The target is a phasin domain-containing protein from Thauera.

Target sequence: MTPDPRNVPNPRNALALFKANLELQFRLCDLMRRNTLRWNEAQNRMIDGCASEFEASATRLLDAPDWQQVGFVAADLGWKSLQQRNCALLKMAEAVVANQSALQQDMQQAWAQWQHDCTRALREASGAMPLSTTFENLLAPATRPALLPDGKS

Starting binder sequence: SLFSMMHQMVVGPLIVQAIANISVLYYKIDNGDDDDDIKEMEFILGIIKIILDTLKLIADSKKAKKMTDMLQKYADAAEEMIKEKKRRNN

Computed backbone of the complex, before any changes:
Amino acid sequence: MTPDPRNVPNPRNALALFKANLELQFRLCDLMRRNTLRWNEAQNRMIDGCASEFEASATRLLDAPDWQQVGFVAADLGWKSLQQRNCALLKMAEAVVANQSALQQDMQQAWAQWQHDCTRALREASGAMPLSTTFENLLAPATRPALLPDGKS
Amino acid sequence: SLFSMMHQMVVGPLIVQAIANISVLYYKIDNGDDDDDIKEMEFILGIIKIILDTLKLIADSKKAKKMTDMLQKYADAAEEMIKEKKRRNN
């Protein structure tokens, strides 16, 4: 069996396909880099906050003139630390959800641009060529519901 | 869902890469006749075979397997054309 040469894209459109793949790879790498930097910054802020709280607590305890003041300071620090911990946990949970949603949205946008660029390059090369049509059907992702017309048994 | 998206982000670009390399290979076959051109054709065909073998291992949808089989047919036809060019040069 010999495939029809008219169905093969010309080299200029092959370059467009290669460029689309390269752009997707760069965008994904950039997204992963930015996500890693965001988490590193969050970790650094958490560490700095813990260090600042420790320094403040240590200063209050070192400045206490007697054991009665040590007791008052320790009780106050314990109460404030509990309240701050609950607030930090809520903020962290909100940040995790927001970061995951933003990353997923950005990845979907990069994918949609890639699909558009590839589909355009294949259509321009071949018109109604079977490869471009089959490629578009392949890219109809699992995120869409299954098509009901396929349901003939 | 993130795992399924990452899988598509591997399979889709491999299919596109195979299409692009097949397009370049057919152009070279139409426009090249000497031994240096044939060596270049064989190199590109080797890359295509690696991509198609990888796709056969990881493609899990019926549509992806169909596209891979279609691309394999184009690669097989190109391989026969290259063998004929080699025969004529020897």

All structures and effects on binding described here were computed, and none were measured.

The first candidate, p.Met5Ser/p.Tyr74Leu, was predicted to bind far worse than the starting design. Met5, in the binder's first helix, had rested against target Met107 and Gln108, while Tyr74, in the third, had touched target Pro3, Val8 and Leu131. Afterwards the binder could not be placed reliably. Both replacements were smaller and may have covered less nonpolar surface, but their effects could not be separated.

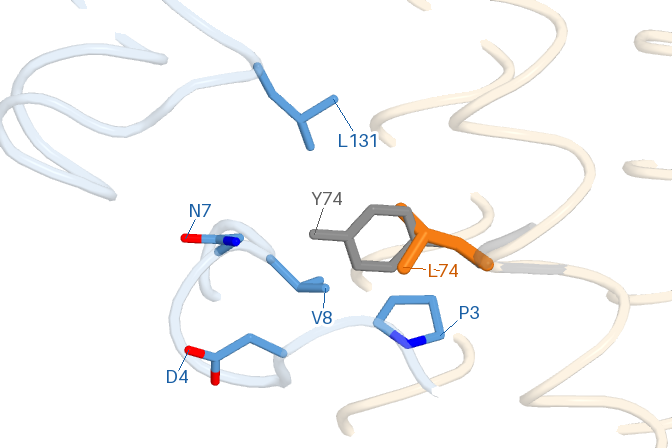
Binder change p.Tyr74Leu overlaid on the earlier pose near target Pro3, Val8 and Leu131, with the old side chain gray, the new one orange and target residues blue. The close-ups each come from a single predicted structure, whose polar contacts are dashed; a bond that most other predictions lack is treated as absent in the text.

With p.Ile19Lys came a large predicted loss. Binder Ile19, in the first helix, had lain against target Pro9 and Leu17, and the variant had no dependable binding arrangement. Burying a charge among these nonpolar groups was probably costly.

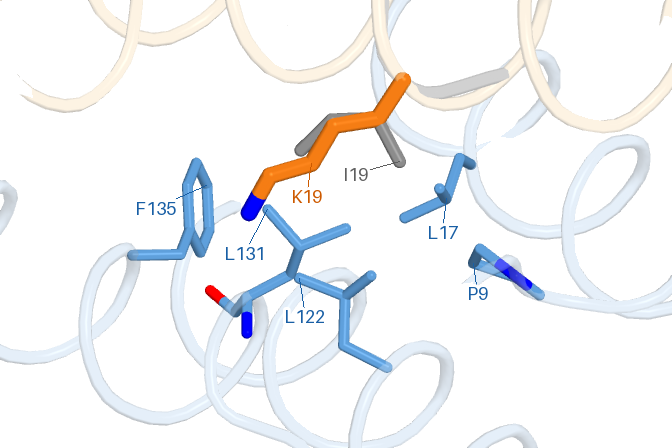
Binder change p.Ile19Lys overlaid on the earlier pose near target Pro9, Leu17 and Leu131.

Next, p.Ala20Leu sharply reduced predicted binding. The binder's alanine had fitted against target Ala14 and Leu17, whereas the leucine version had no well-defined position on the target. Leucine suits nonpolar surroundings, so size was the likelier problem where the helices approached closely.

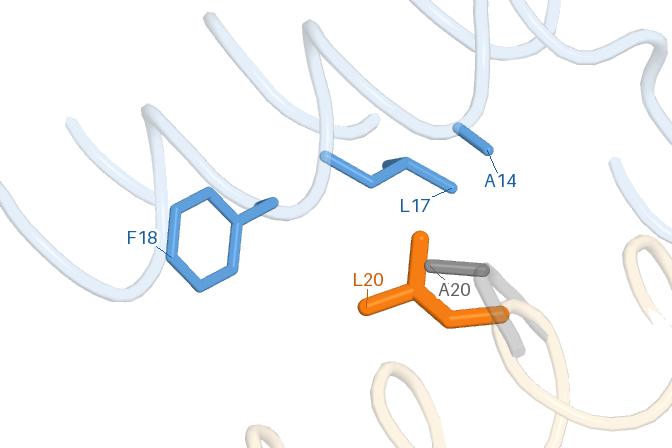
Binder change p.Ala20Leu beside target Ala14, Leu17 and Phe18.

The candidate p.Gln17Lys was predicted to weaken binding greatly. Binder Gln17 had hydrogen-bonded to target Asn21, and with lysine the complex became uncertain. Lysine may have fitted this spot poorly, although no reliable contacts remained to show why.

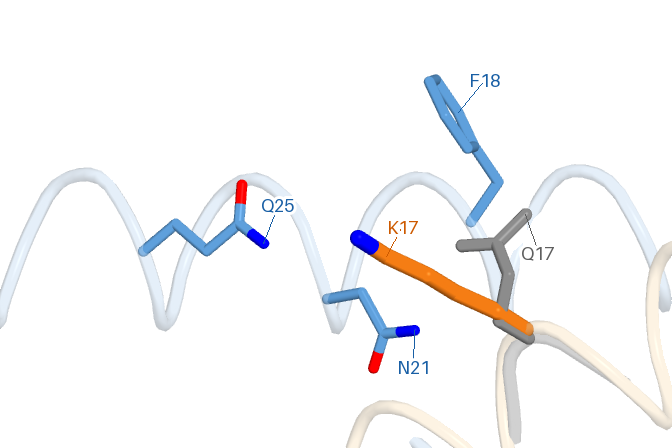
Binder change p.Gln17Lys overlaid on the earlier pose near target Phe18, Asn21 and Gln25.

Predicted binding was essentially unchanged by p.Lys73Leu, and the starting design stayed in place. Both side chains touched target Pro3 from the binder's third helix, suggesting that lysine's carbon stem served about as well as leucine.

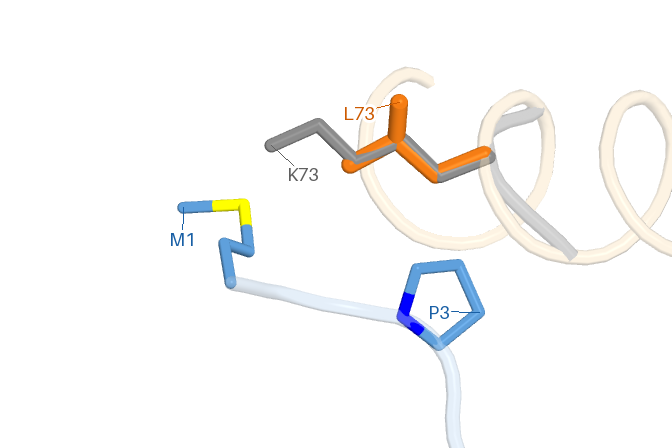
Binder change p.Lys73Leu beside target Met1 and Pro3.

The pair p.Asp34Ser/p.Phe43Lys gave a predicted gain and became the best design so far. Binder position 34 lay in a loop and position 43 in the second helix, and neither consistently touched the target before or after. The contacts therefore did not explain the gain, and neither change could be credited alone.

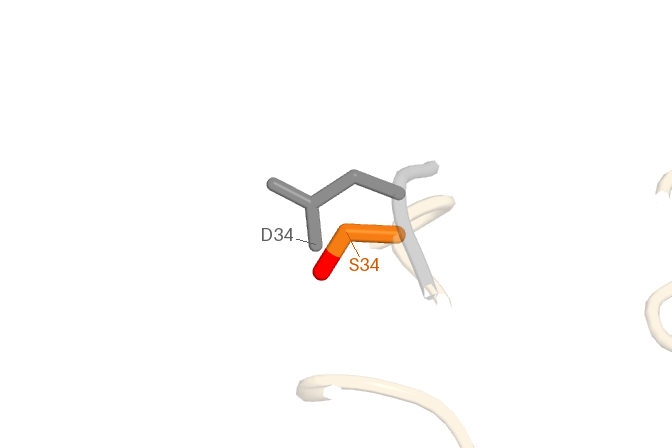
Binder change p.Asp34Ser, with no target residue close enough to draw.

On that new background, p.Ile19Thr/p.Ile22Met was predicted to bind much worse. Binder Ile19 had met target Pro9, Leu17 and Leu131, while Ile22 had only grazed target Val8. The variant lacked a trustworthy fit. A smaller, more polar residue at 19 was a plausible cause, though Met22 could have contributed.

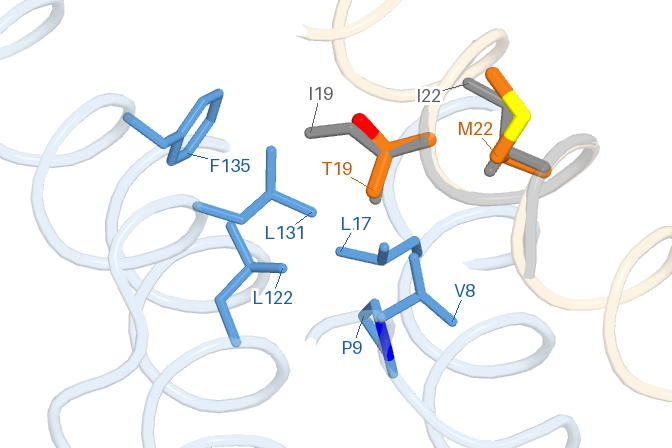
Binder changes p.Ile19Thr/p.Ile22Met overlaid on the earlier pose near target Val8, Pro9, Leu17 and Leu131.

For p.Ile19Met/p.Met67Trp, predicted binding fell steeply. The binder's Ile19 contacts were again at stake, along with those of third-helix Met67 to target Leu131 and Thr134, and no clear complex emerged. Methionine might have lacked isoleucine's branched shape, or tryptophan might have crowded the interface.

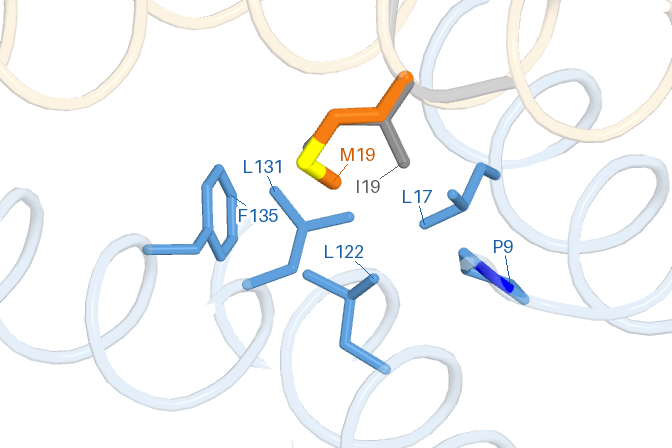
Binder change p.Ile19Met overlaid on the earlier pose near target Pro9, Leu17 and Leu131.

A large predicted loss followed p.Met9Trp/p.Ser23Ile. Binder Met9 had nestled among target Leu28, Met107 and Trp111, and binder Ser23 had hydrogen-bonded to the backbone of target Pro9. The variant's placement was unresolved. Rigid tryptophan may not have fitted where flexible methionine did, and isoleucine could not make that hydrogen bond, but neither was tested alone.

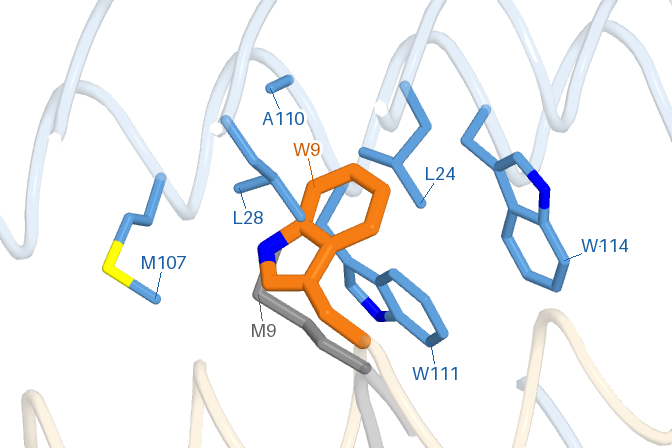
Binder change p.Met9Trp overlaid on the earlier pose near target Leu28, Met107 and Trp111.

The change p.Gln8Lys left predicted binding about level and was not kept. Like glutamine, the binder's lysine leaned against target Trp111, presumably through its carbon chain. Contacts from binder Pro13 to target Trp111 and binder Met67 to target Leu131 disappeared without evident cost.

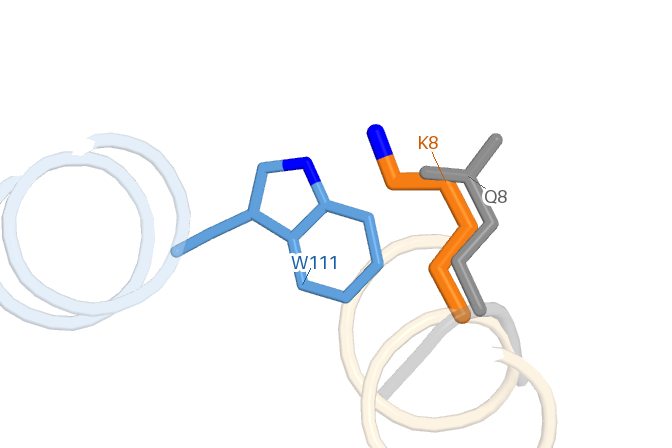
Binder change p.Gln8Lys beside target Trp111.

Combining p.Gln8Val/p.Tyr74Phe was predicted to weaken binding severely. Binder Gln8 had touched target Trp111, and binder Tyr74 had touched target Pro3 and Val8. No credible arrangement replaced these contacts. Valine's short reach and lower helix preference, or the missing tyrosine hydroxyl, could have been responsible.

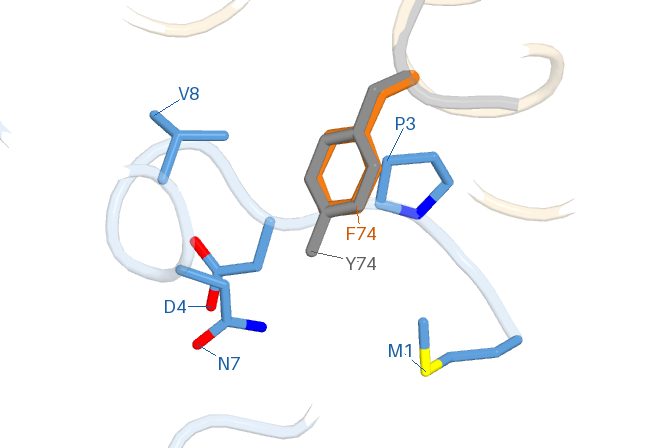
Binder change p.Tyr74Phe overlaid on the earlier pose near target Pro3, Asp4 and Val8.

With p.Ser23Tyr, predicted binding improved, making this candidate the best design so far. The binder gave up serine's hydrogen bond to target Pro9, but tyrosine still touched that residue and also reached target Asn13, Ala14, Leu17, Leu122, Ala125 and Met129. The ring apparently filled a largely nonpolar space that serine had left open.

Nearby contacts shifted too. Binder Ile22 and Tyr26 picked up target Met129, and Tyr26 exchanged target Pro5 and Val8 for Pro3, while binder Ile19 lost target Pro9.

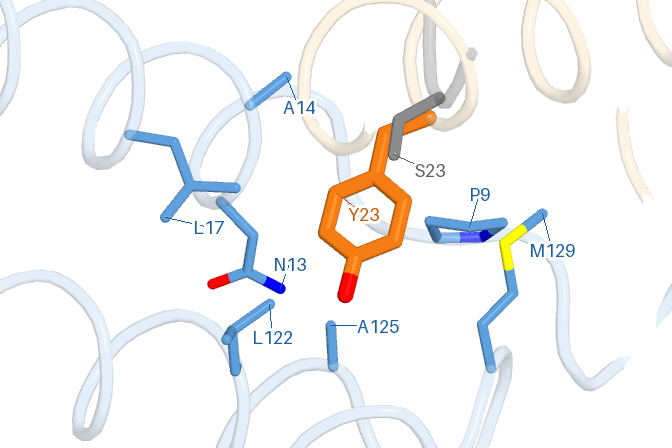
Binder change p.Ser23Tyr among target Pro9, Asn13, Ala14, Leu17, Leu122, Ala125 and Met129.

The candidate p.Gln17Arg/p.Ala20Thr made little difference to predicted binding and was set aside. Binder Gln17 had touched target Phe18 and hydrogen-bonded to Asn21, whereas arginine merely brushed Asn21. At binder position 20, contact moved from target Leu17 and Phe18 to Ala14. In this background, then, the hydrogen bond seemed dispensable and a positive charge tolerable, so neither simply explained the earlier lysine result. Threonine, being smaller than leucine, may have been easier to accommodate.

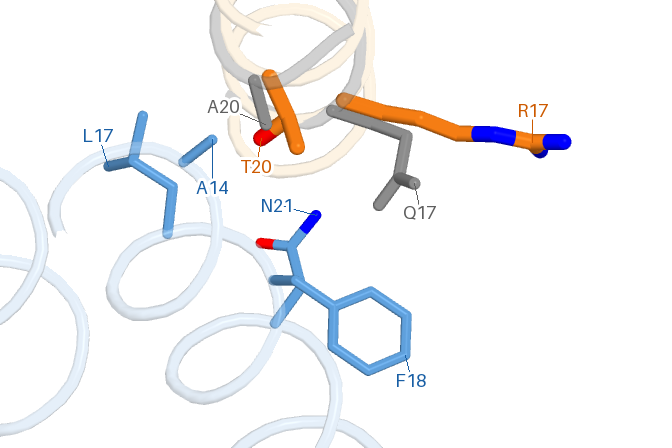
Binder changes p.Gln17Arg/p.Ala20Thr beside target Ala14, Leu17, Phe18 and Asn21.

The pair p.Pro13Thr/p.Ile15Val was predicted to strengthen binding and was carried forward. Binder Thr13 kept proline's backbone hydrogen bond to target Asn21 and its contact with Trp114, losing Trp111 but fitting against Asn21. Binder Val15 settled against target Phe135 and Leu138, which isoleucine had only skimmed. Removing a mid-helix proline may have relaxed the first helix, or valine may have allowed a closer fit. The gain belonged to the pair.

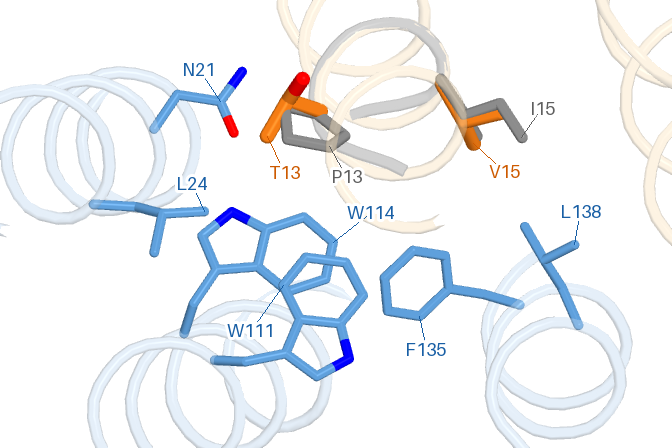
Binder changes p.Pro13Thr/p.Ile15Val beside target Asn21, Trp111, Trp114, Phe135 and Leu138.

Predicted binding held steady with p.Met70Glu, which was not retained. Binder Met70 had touched target Leu131 and Thr134. Glutamate kept the former contact and hydrogen-bonded to the latter, while binder Met67 gained target Phe135. The new bond may only have offset the cost of drawing a charged group away from water.

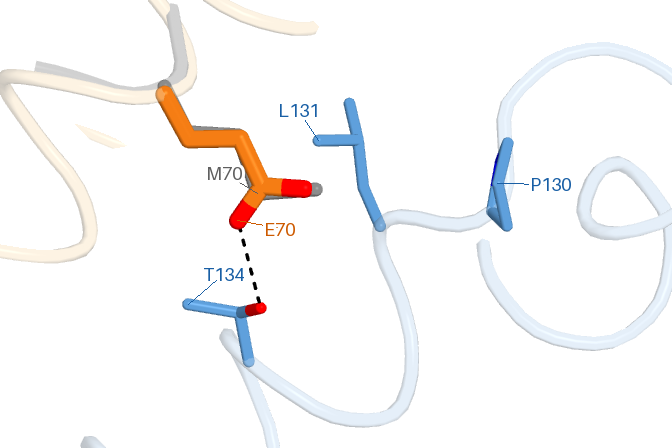
Binder change p.Met70Glu beside target Pro130, Leu131 and Thr134.

After p.Asp30Glu, predicted binding was much the same, and the aspartate stayed. The longer side chain, late in the binder's first helix, added target Pro5 to an existing contact with Val8. Extra reach along this target loop apparently counted for little.

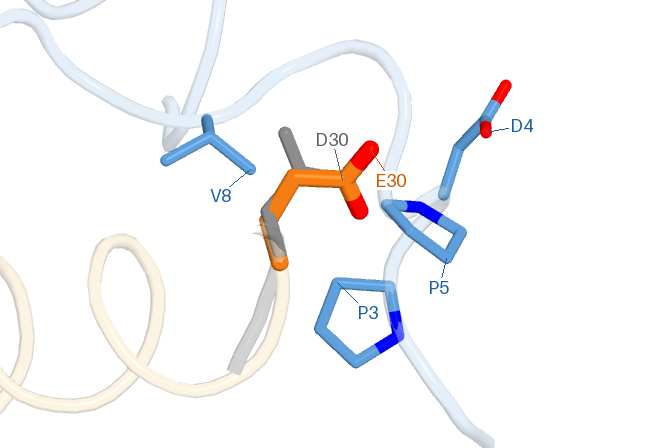
Binder change p.Asp30Glu beside target Pro5 and Val8.

The charge reversal p.Lys28Glu brought neither a predicted gain nor a loss and was dropped. This first-helix binder position had no lasting target contact with either charge.

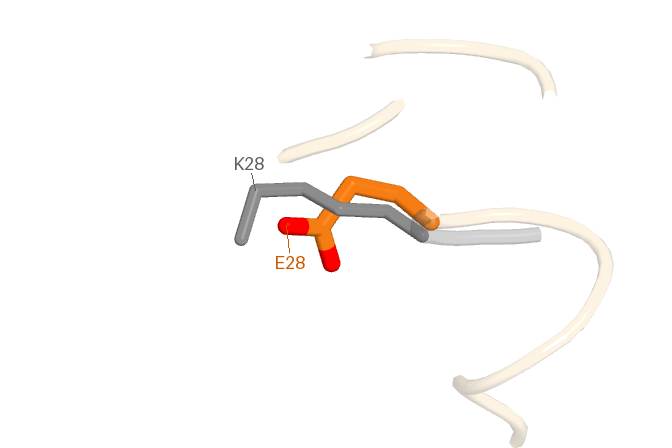
Binder change p.Lys28Glu, with no target residue near enough to show.

The candidate p.Lys66Glu was predicted to bind about as well as the best design so far and did not replace it. Neither side chain at this third-helix position engaged the target consistently, which probably explained the indifference.

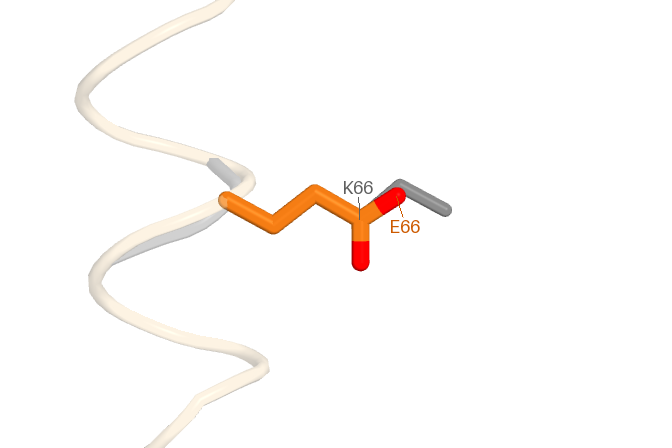
Binder change p.Lys66Glu, with no target residue within drawing range.

The best design overall carried p.Pro13Thr/p.Ile15Val/p.Ser23Tyr/p.Asp34Ser/p.Phe43Lys. It was predicted to bind far better than the start, with a confidently modelled interface.

Final binder sequence: SLFSMMHQMVVGTLVVQAIANIYVLYYKIDNGDSDDDIKEMEKILGIIKIILDTLKLIADSKKAKKMTDMLQKYADAAEEMIKEKKRRNN

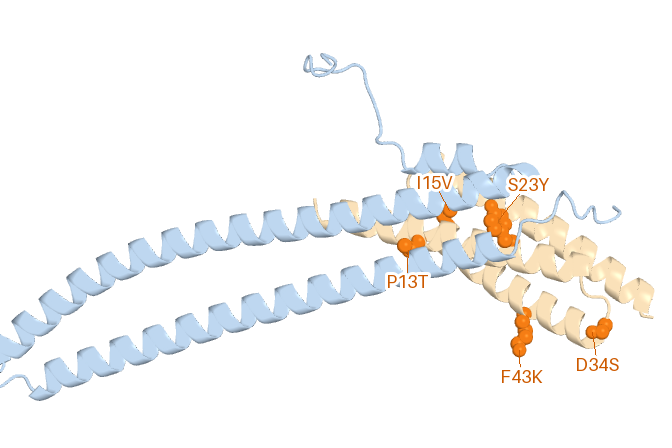
The whole final complex, with the target pale blue, the binder pale orange and side chains that differ from the start as orange spheres.

For this target, the predictions favored a largely nonpolar face along the binder's first helix. Binder Leu2, Met5 and Met9 covered the area around target Met107, and Val16 met target Leu17, Asn21, Trp114, Cys118 and Phe135. Position 19 did best as isoleucine and position 20 as something small. Tyrosine at 23 gave the only gain traceable to one change, while Thr13 with Val15 and Ser34 with Lys43 helped as pairs. From the third helix, binder Met67, Met70, Leu71 and Tyr74 surrounded target Leu131, and Lys63 hydrogen-bonded to the backbone of target Asn137.

The predictions disfavored lysine at binder position 17 or 19 and leucine at 20. Enlarging Met9 or Met67, shrinking Met5 and replacing Tyr74 all warranted caution, though each lost only in combination. The single changes at 8, 28, 30, 66, 70 and 73 offered no clear predicted benefit.